Mutating a minibinder against an archaeal 16S rRNA aminocarboxypropyltransferase

A tyrosine in a loop of the target, the archaeal enzyme 16S rRNA aminocarboxypropyltransferase, was the landmark of this binding site. The starting design, an 80-residue minibinder, surrounded it with its second helix, its third helix and the loop between them. All structures and changes in binding described here were predicted by computation, and none was observed in an experiment.

Target sequence: MKLYAYRVGEDDPKKCTSMVLKRHGLLLILRRMSEIPKRSLVLNPESVTLLMPSDRVFAERYGLTVIDSSWKRSNRIFHVIKRGLHRKLPPLVAVNPINYGRIGFLSSAEALAAALYILGYPSEAEELLSKFKWGPNFLKVNRNALEEYRSSF

Starting binder sequence: NREEDLKKLKKELKKQLKKLKMSYSEYEDYVKEQRRILIGEGGDPEYYAAQEPSEVNVKVMQLLLKLYKKFLPNEPQKYN

Predicted structure:
């Protein structure tokens, strides 16, 4: 499955989880909004449409995109991005160092891993998380909630 | 409405801690550790986040997620 991160602005690339994944060859960085594939799934916390396992057909064909922007710009950017099929994740527990233990405040890597898991790619989710020392803890905490979510459809 | 929902969450939390045979002290230790990680007080956040969570901490996180879904379903989220 093709993974994309649209990076918006001036964040420190050394601390950005999408840049770590790019360095491991696991995703492509997009610099312009027009590079977002037209029908890719776009992870958007403000979407009214929940990500569903049946969305797999779009992710397989067109890819999965996360928007990697600073918190100051995140609400504004989601109103401007028209490309893609926008989907919201269920609430999940973050295990990244910045938001450890916070519900709903995922890193880009955690959001992508959750989406991959929901779409039926648990092994790819695990590989993605393995690039972070803290990454394996994400599924230790959230696997049961993700399985329950998948089974509710 | 949010204040009332938080009161209901706290009441249910205390009830569920009793069912898990978890002391309030164990719960307070979890909360103190989460605060330390979030604000970086007293340690390296990456080191603490990399530690395998204890069985107790996993159960507490899972309980809080369940209560969040029940009592706080419209709270904002972020992915970055």
């Amino acid at each position: 499955m093709k993974l994309y991160a649209y990076r918006v602005g001036e964040d420190d690339p050394k601390k950005c989880t999408s840049m770590v994944l790019k360095r491991h060859g696991l995703l492509l960085i997009l610099r312009r909004m027009s590079e977002i594939p037209k029908r890719s799934l776009v992870l958007n916390p403000e979407s009214v449409t929940l990500l569903m396992p049946s969305d797999r057909v779009f992710a397989e064909r067109y890819g999965l995109t996360v928007i990697d922007s600073s918190w100051k710009r995140s609400n504004r950017i989601f109103h401007v991005i028209k490309r893609g099929l926008h989907r919201k994740l269920p609430p999940l527990v973050a295990v990244n160092p910045i938001n450890y233990g916070r519900i709903g405040f995922l890193s880009s890597a955690e959001a992508l891993a959750a989406a991959l898991y929901i779409l039926g790619y648990p092994s790819e989710a695990e590989e993605l998380l393995s690039k972070f020392k803290w990454g394996p803890n994400f599924l230790k905490v959230n696997r049961n909630a993700l399985e329950e979510y998948r089974s509710s459809f | 409405n949010r204040e009332e929902d938080l009161k209901k969450l706290k009441k249910e939390l205390k009830k569920q801690l009793k069912k898990l045979k978890m002391s309030y002290s164990e719960y307070e230790d979890y909360v103190k550790e989460q605060r330390r990680i979030l604000i970086g007080e007293g340690g390296d956040p990456e080191y603490y986040a990399a530690q395998e969570p204890s069985e107790v901490n996993v159960k507490v996180m899972q309980l809080l997620l369940k209560l969040y879904k029940k009592f706080l379903p419209n709270e904002p989220q972020k992915y970055n």

That tyrosine, the target's Tyr100, lay against the binder's Gln34, Ile37, Ala49 and Met61. The binder's third helix continued across a nonpolar patch, and its tail, Gln77 to Asn80, ran alongside the target's Gly104 to Leu106. Each step mutated the best design so far, called the template, and was judged against it.

The first step was L65S, in the third helix, where Leu65 had covered the target's Pro91, Leu92, Val93 and Ile103. The mutation was predicted to be harmless but brought no gain, so the template stayed. Serine gave up the packing and formed a hydrogen bond to the backbone of the target's Pro91, which may have offset the loss.

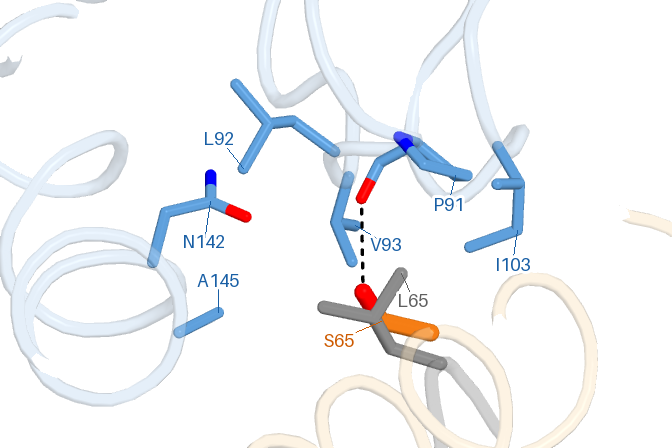
L65S near the target's Pro91, Leu92, Val93 and Ile103, with the old side chain gray, the new one orange and target residues blue. Throughout, dashed lines are the polar contacts of just the one model drawn; a bond that most other predictions lack is treated as absent in the text.

Step two, Y79E, altered the tail. Tyr79 had nestled among the target's Leu43, Asn44, Pro45, Leu89, Leu106 and Ala111, with a hydrogen bond to the backbone of Leu89. The mutant came out behind in the prediction. Of those partners, glutamate kept only Pro45. A carboxylate is costly to take out of water, and it was probably a poor substitute for a ring in this largely hydrophobic pocket.

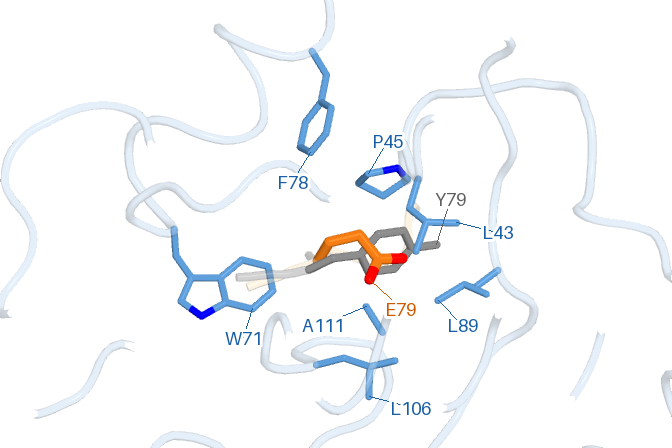
Y79E among the target's Leu43, Pro45, Leu89, Leu106 and Ala111.

Next door, Lys78 had rested on the target's Phe105 while its backbone paired with those of Gly104 and Leu106. Step three, K78F, came out about level with the template and was not kept. Phenylalanine made the same contacts, which suggested that the position contributed much through its backbone and could accommodate either side chain.

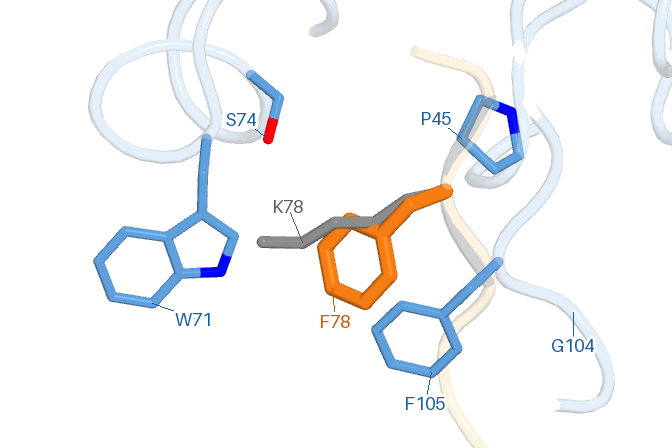
K78F beside the target's Trp71, Gly104 and Phe105.

Step four, Y79M, returned to the tyrosine lodged between the target's Leu43, Leu89 and their neighbours. The modelled interface deteriorated. Methionine held on only to the target's Pro45, and contacts along the binder's second helix shifted. Because methionine is uncharged and nonpolar, hydrophobic character alone did not appear to satisfy the pocket.

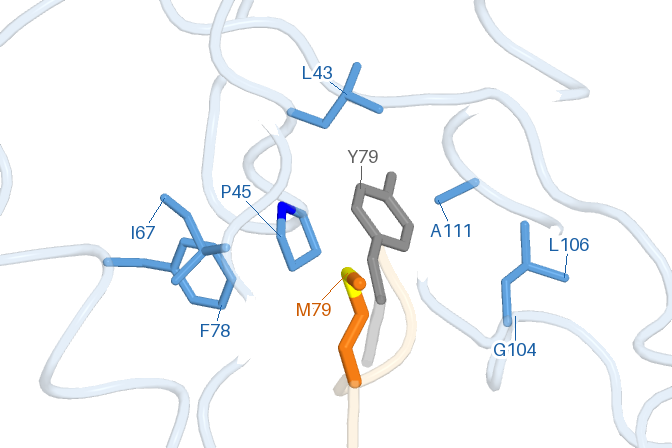
Y79M with the target's Leu43, Pro45, Leu106 and Ala111.

Step five combined P53L, in the loop before the third helix, with K78Y. Pro53 had touched the target's Asn137, and Lys78 its Phe105. The pair outperformed the template in silico, and both mutations were carried forward. Leu53 reached the target's Lys140 as well as Asn137, while Tyr78 added the target's Trp71 to the contacts lysine had made. On the second helix, Tyr30 and Val31 met the target's Tyr100 as Ile37 left it. Broader packing was a plausible cause of the gain, but neither mutation was tested alone.

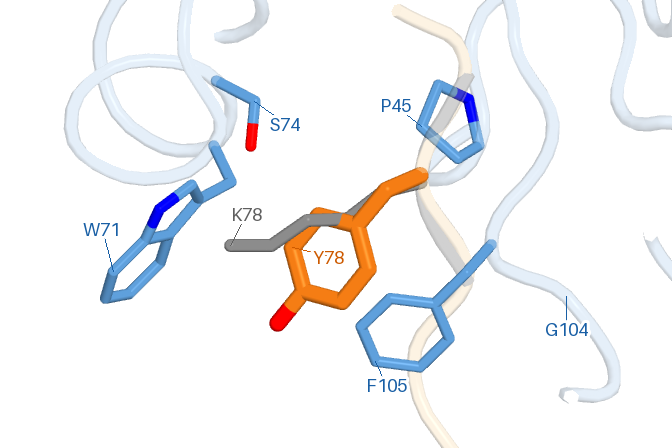
K78Y near the target's Trp71, Ser74, Gly104 and Phe105.

In step six, L65V and Y68I changed the third helix together. Both original residues had touched the target's Pro91 and Ile103, and Leu65 had also met Leu92 and Val93. The result was neither superior nor inferior by the score, and the template stood. Val65 retained only the target's Val93, whereas Ile68 kept the partners of the tyrosine. As in the first step, this patch seemed tolerant of smaller side chains.

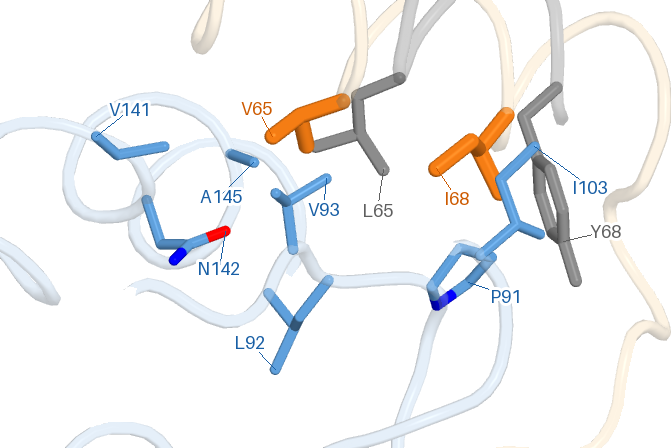
L65V and Y68I facing the target's Pro91, Leu92, Val93 and Ile103.

Step seven paired L38K in the second helix with L64F in the third. In the current template, Leu38 lay against the target's Pro97, and Leu64 only grazed its Ile103. Together the mutations were predicted to be harmful. Phe64 settled onto Ile103, but Lys38 merely brushed the target's Ile98, and the binder's Tyr30 and Val31 left the target's Tyr100. Trading a nonpolar contact for a charged side chain may have been costly, although the bulkier phenylalanine could also have been responsible.

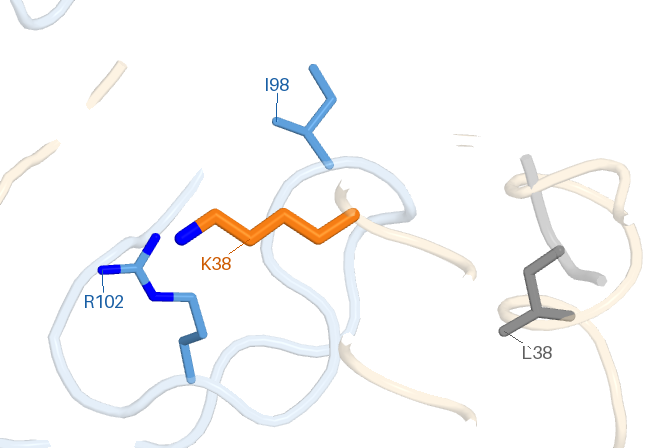
L38K near the target's Ile98 and Arg102, with the old binder superimposed on the new pose.

Step eight, K32R, exchanged one positive residue for another at a second-helix position that had no lasting contact with the target. The mutant came out far behind in the prediction. Arginine found no steady partner either. Elsewhere, the binder's Tyr30 and Gln51 lost hydrogen bonds to the target's Tyr100 and Val95, respectively, but the contacts did not explain so large a drop.

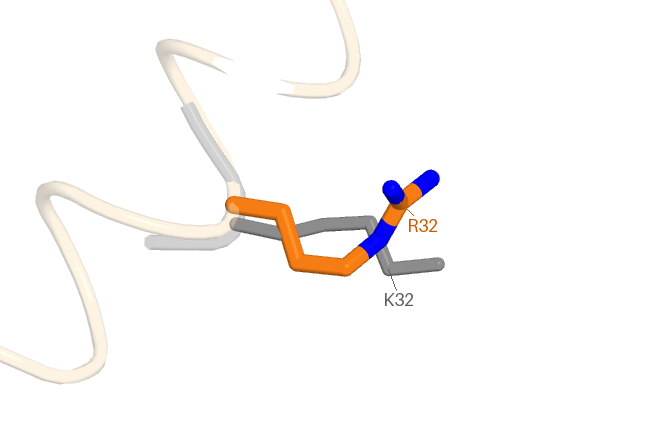
K32R on the binder, with no target residue near enough to be drawn.

Step nine made A50S in the loop between the second and third helices, where Ala50 had leaned on the target's Lys133. This design underperformed in silico. Serine still touched Lys133, but the salt bridge from the binder's Asp44 to the target's Arg23 disappeared. The added hydroxyl may have changed how the loop sat, though the local contact gave no clear reason.

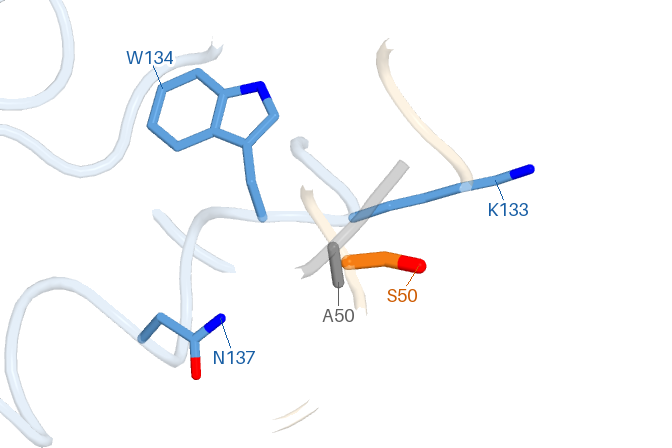
A50S beside the target's Lys133, Trp134 and Asn137.

In the same loop, step ten introduced P45A. The binder's Pro45 had fitted against the target's Lys15, Thr17, Val20 and Phe132, with a backbone hydrogen bond to Trp134. The mutant was inferior by the score. Alanine lost these contacts and only skimmed the target's Pro97, and the binder's Asp44 and Glu46 lost their salt bridges to the target's Arg23. Proline restricts its own backbone, so it had probably both supplied a nonpolar surface and held its acidic neighbours in place.

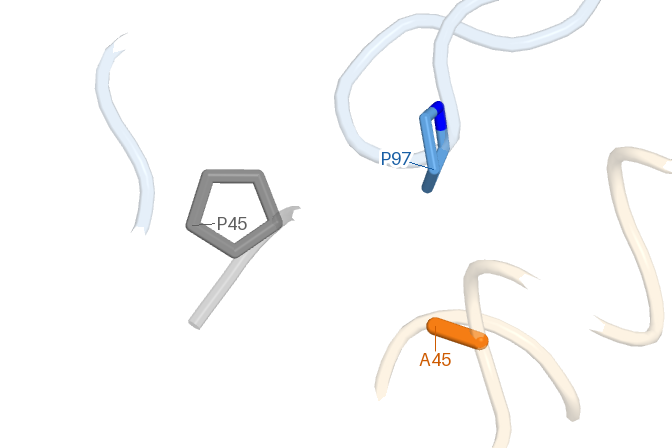
P45A near the target's Pro97, with the old binder superimposed on the new pose.

Step eleven joined P45S, at that proline facing the target's Val20, with N80Q at the end of the tail. Asn80 had touched the target's Ser69 and formed hydrogen bonds to the backbones of Ser69 and Leu106. With both changes, the modelled interface deteriorated. Gln80 kept the Leu106 bond and exchanged Ser69 for the target's Ser70, Trp71 and Ser108. Ser45 had no stable partner, and the binder's Asp44 again parted from the target's Arg23. The resemblance to step ten pointed to the missing proline, but the effect of N80Q could not be separated.

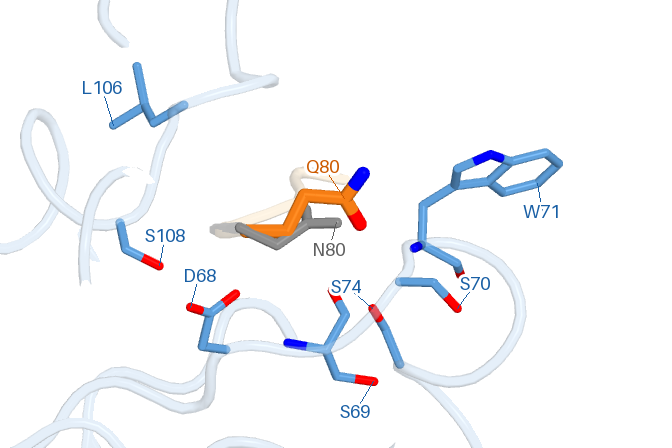
N80Q among the target's Ser69, Ser70, Trp71, Leu106 and Ser108.

Step twelve, Y78E, replaced the ring that had lain on the target's Trp71 and Phe105 since step five. The change was predicted to be harmful. Glutamate touched the same residues and preserved the backbone pairing, although the binder's Gln51 lost hydrogen bonds farther away. A short, negatively charged side chain presumably suited these aromatic neighbours less well than tyrosine had.

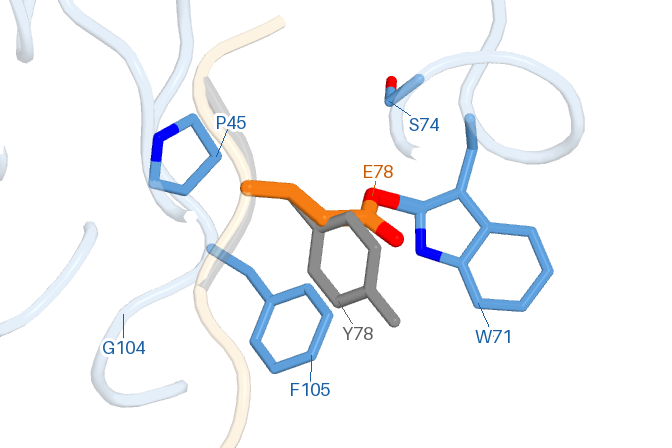
Y78E beside the target's Trp71, Gly104 and Phe105.

Step thirteen, Y79F, removed just the hydroxyl from the tyrosine that occupied the pocket and bonded to the backbone of the target's Leu89. The mutant came out behind the template in the prediction. Its ring still packed among the target's Leu43, Pro45, Val66, Leu106 and Ala111, but the hydrogen bond was gone. Glutamate and methionine had also lost that bond, so the pocket appeared to favor a ring and a hydrogen bond donor together.

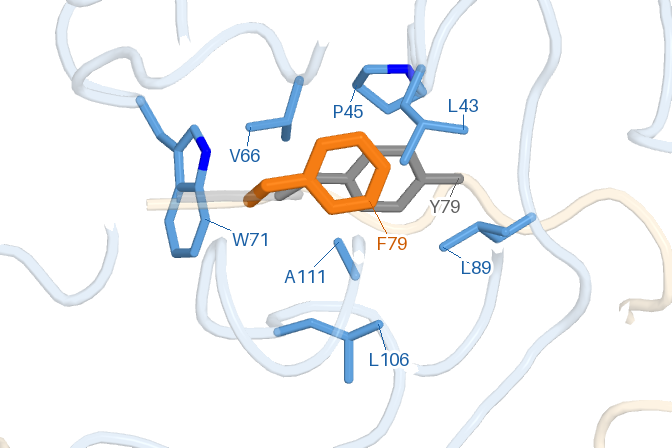
Y79F among the target's Leu43, Pro45, Val66, Leu89, Leu106 and Ala111.

In step fourteen, A50Y enlarged the residue touching the target's Lys133, while Y79S shrank the one in the pocket by its Leu43 and Leu89. The design was far inferior by the score. Tyr50 stayed on Lys133, but Ser79 made only glancing contact with the pocket. Serine was probably too short to fill the space or bring its hydroxyl to Leu89, though A50Y may have added to the loss.

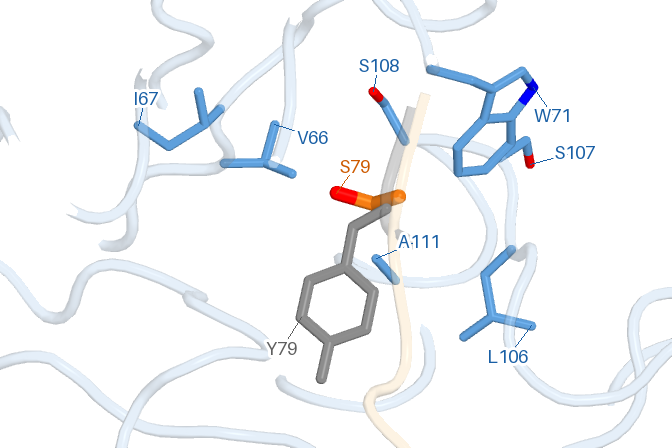
Y79S with the target's Val66, Ile67, Leu106, Ser108 and Ala111.

Step fifteen combined Q51I with Y79F, again removing the hydroxyl that met the target's Leu89. Gln51, in the binder's loop, had touched the target's Tyr100 and formed hydrogen bonds to Asn137 and the backbone of Val95. The combination underperformed in silico. Ile51 lay on the target's Pro97 and Tyr100 and kept only its backbone bond to Asn137, while Phe79 sat in the pocket without a hydrogen bond. Since Y79F alone had already fallen behind, little could be concluded about isoleucine.

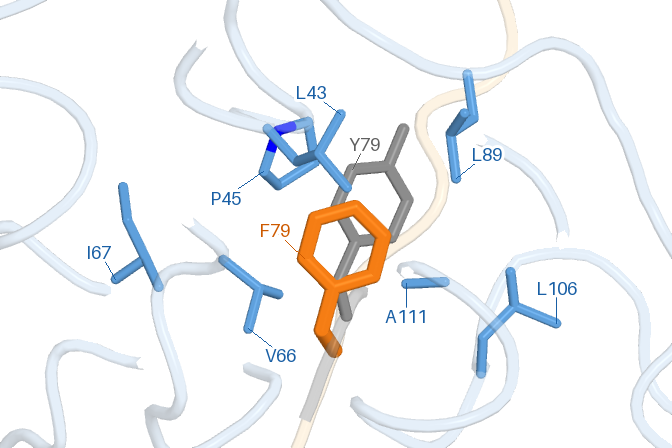
Y79F near the target's Leu43, Pro45, Val66, Leu89 and Ala111.

Step sixteen, Q51E, put a carboxylate in place of the amide that had bonded to the target's Val95 and Asn137. The modelled interface improved, and this design became the template. Glu51 lost those side-chain bonds but kept its packing on the target's Tyr100 and its backbone bond to Asn137. Around it, the binder's Leu38 reached Tyr100, its Ala50 moved from the target's Lys133 to Trp134, and its Glu46 paired backbones with Lys133. The gain may have come from this resettling, as glutamate itself formed no salt bridge. The binder's Tyr30 left Tyr100 here, as it had in many rejected designs, so that loss alone was unlikely to explain their results.

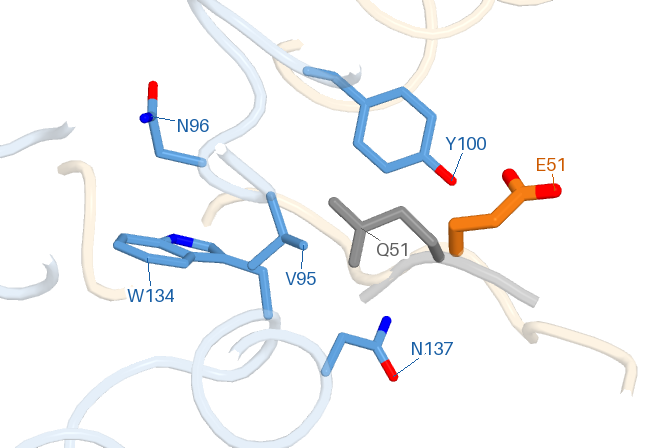
Q51E near the target's Val95, Tyr100, Trp134 and Asn137.

The best design overall carried P53L, K78Y and Q51E. It came out far ahead of the starting binder in the prediction, and its interface was modelled with confidence.

Final binder sequence: NREEDLKKLKKELKKQLKKLKMSYSEYEDYVKEQRRILIGEGGDPEYYAAEELSEVNVKVMQLLLKLYKKFLPNEPQYYN

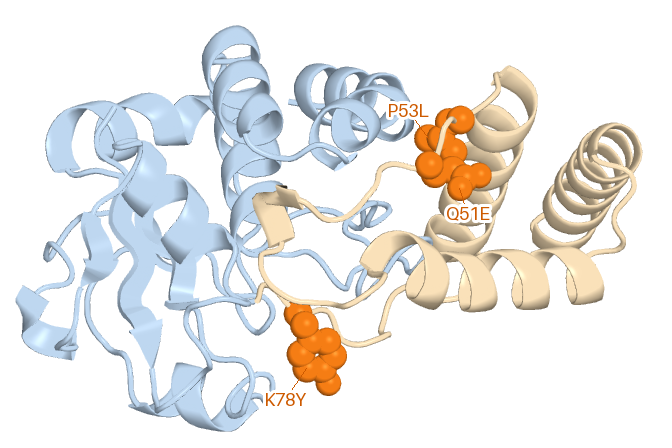
The final complex, with the target pale blue, the binder pale orange and the side chains changed by Q51E, P53L and K78Y as orange spheres.

Against this target, the predictions most clearly favored a tyrosine at binder position 79, with its ring in the hydrophobic pocket and a hydrogen bond to the target's Leu89 backbone. They also favored proline at binder position 45, flanked by acidic residues facing the target's Arg23. Tyrosine at 78, its backbone paired with the target's Gly104 and Leu106, was favored jointly with leucine at 53. Glutamate was preferred to glutamine at 51, where it joined the binder's Val31, Gln34, Arg35, Leu38 and Met61 around the target's Tyr100. Binder positions 65 and 68 accepted smaller side chains without benefit.

The predictions argued against replacing the binder's Tyr79 or Pro45, and against glutamate at 78, serine at 50, lysine at 38 together with phenylalanine at 64, and, for no evident reason, arginine at 32.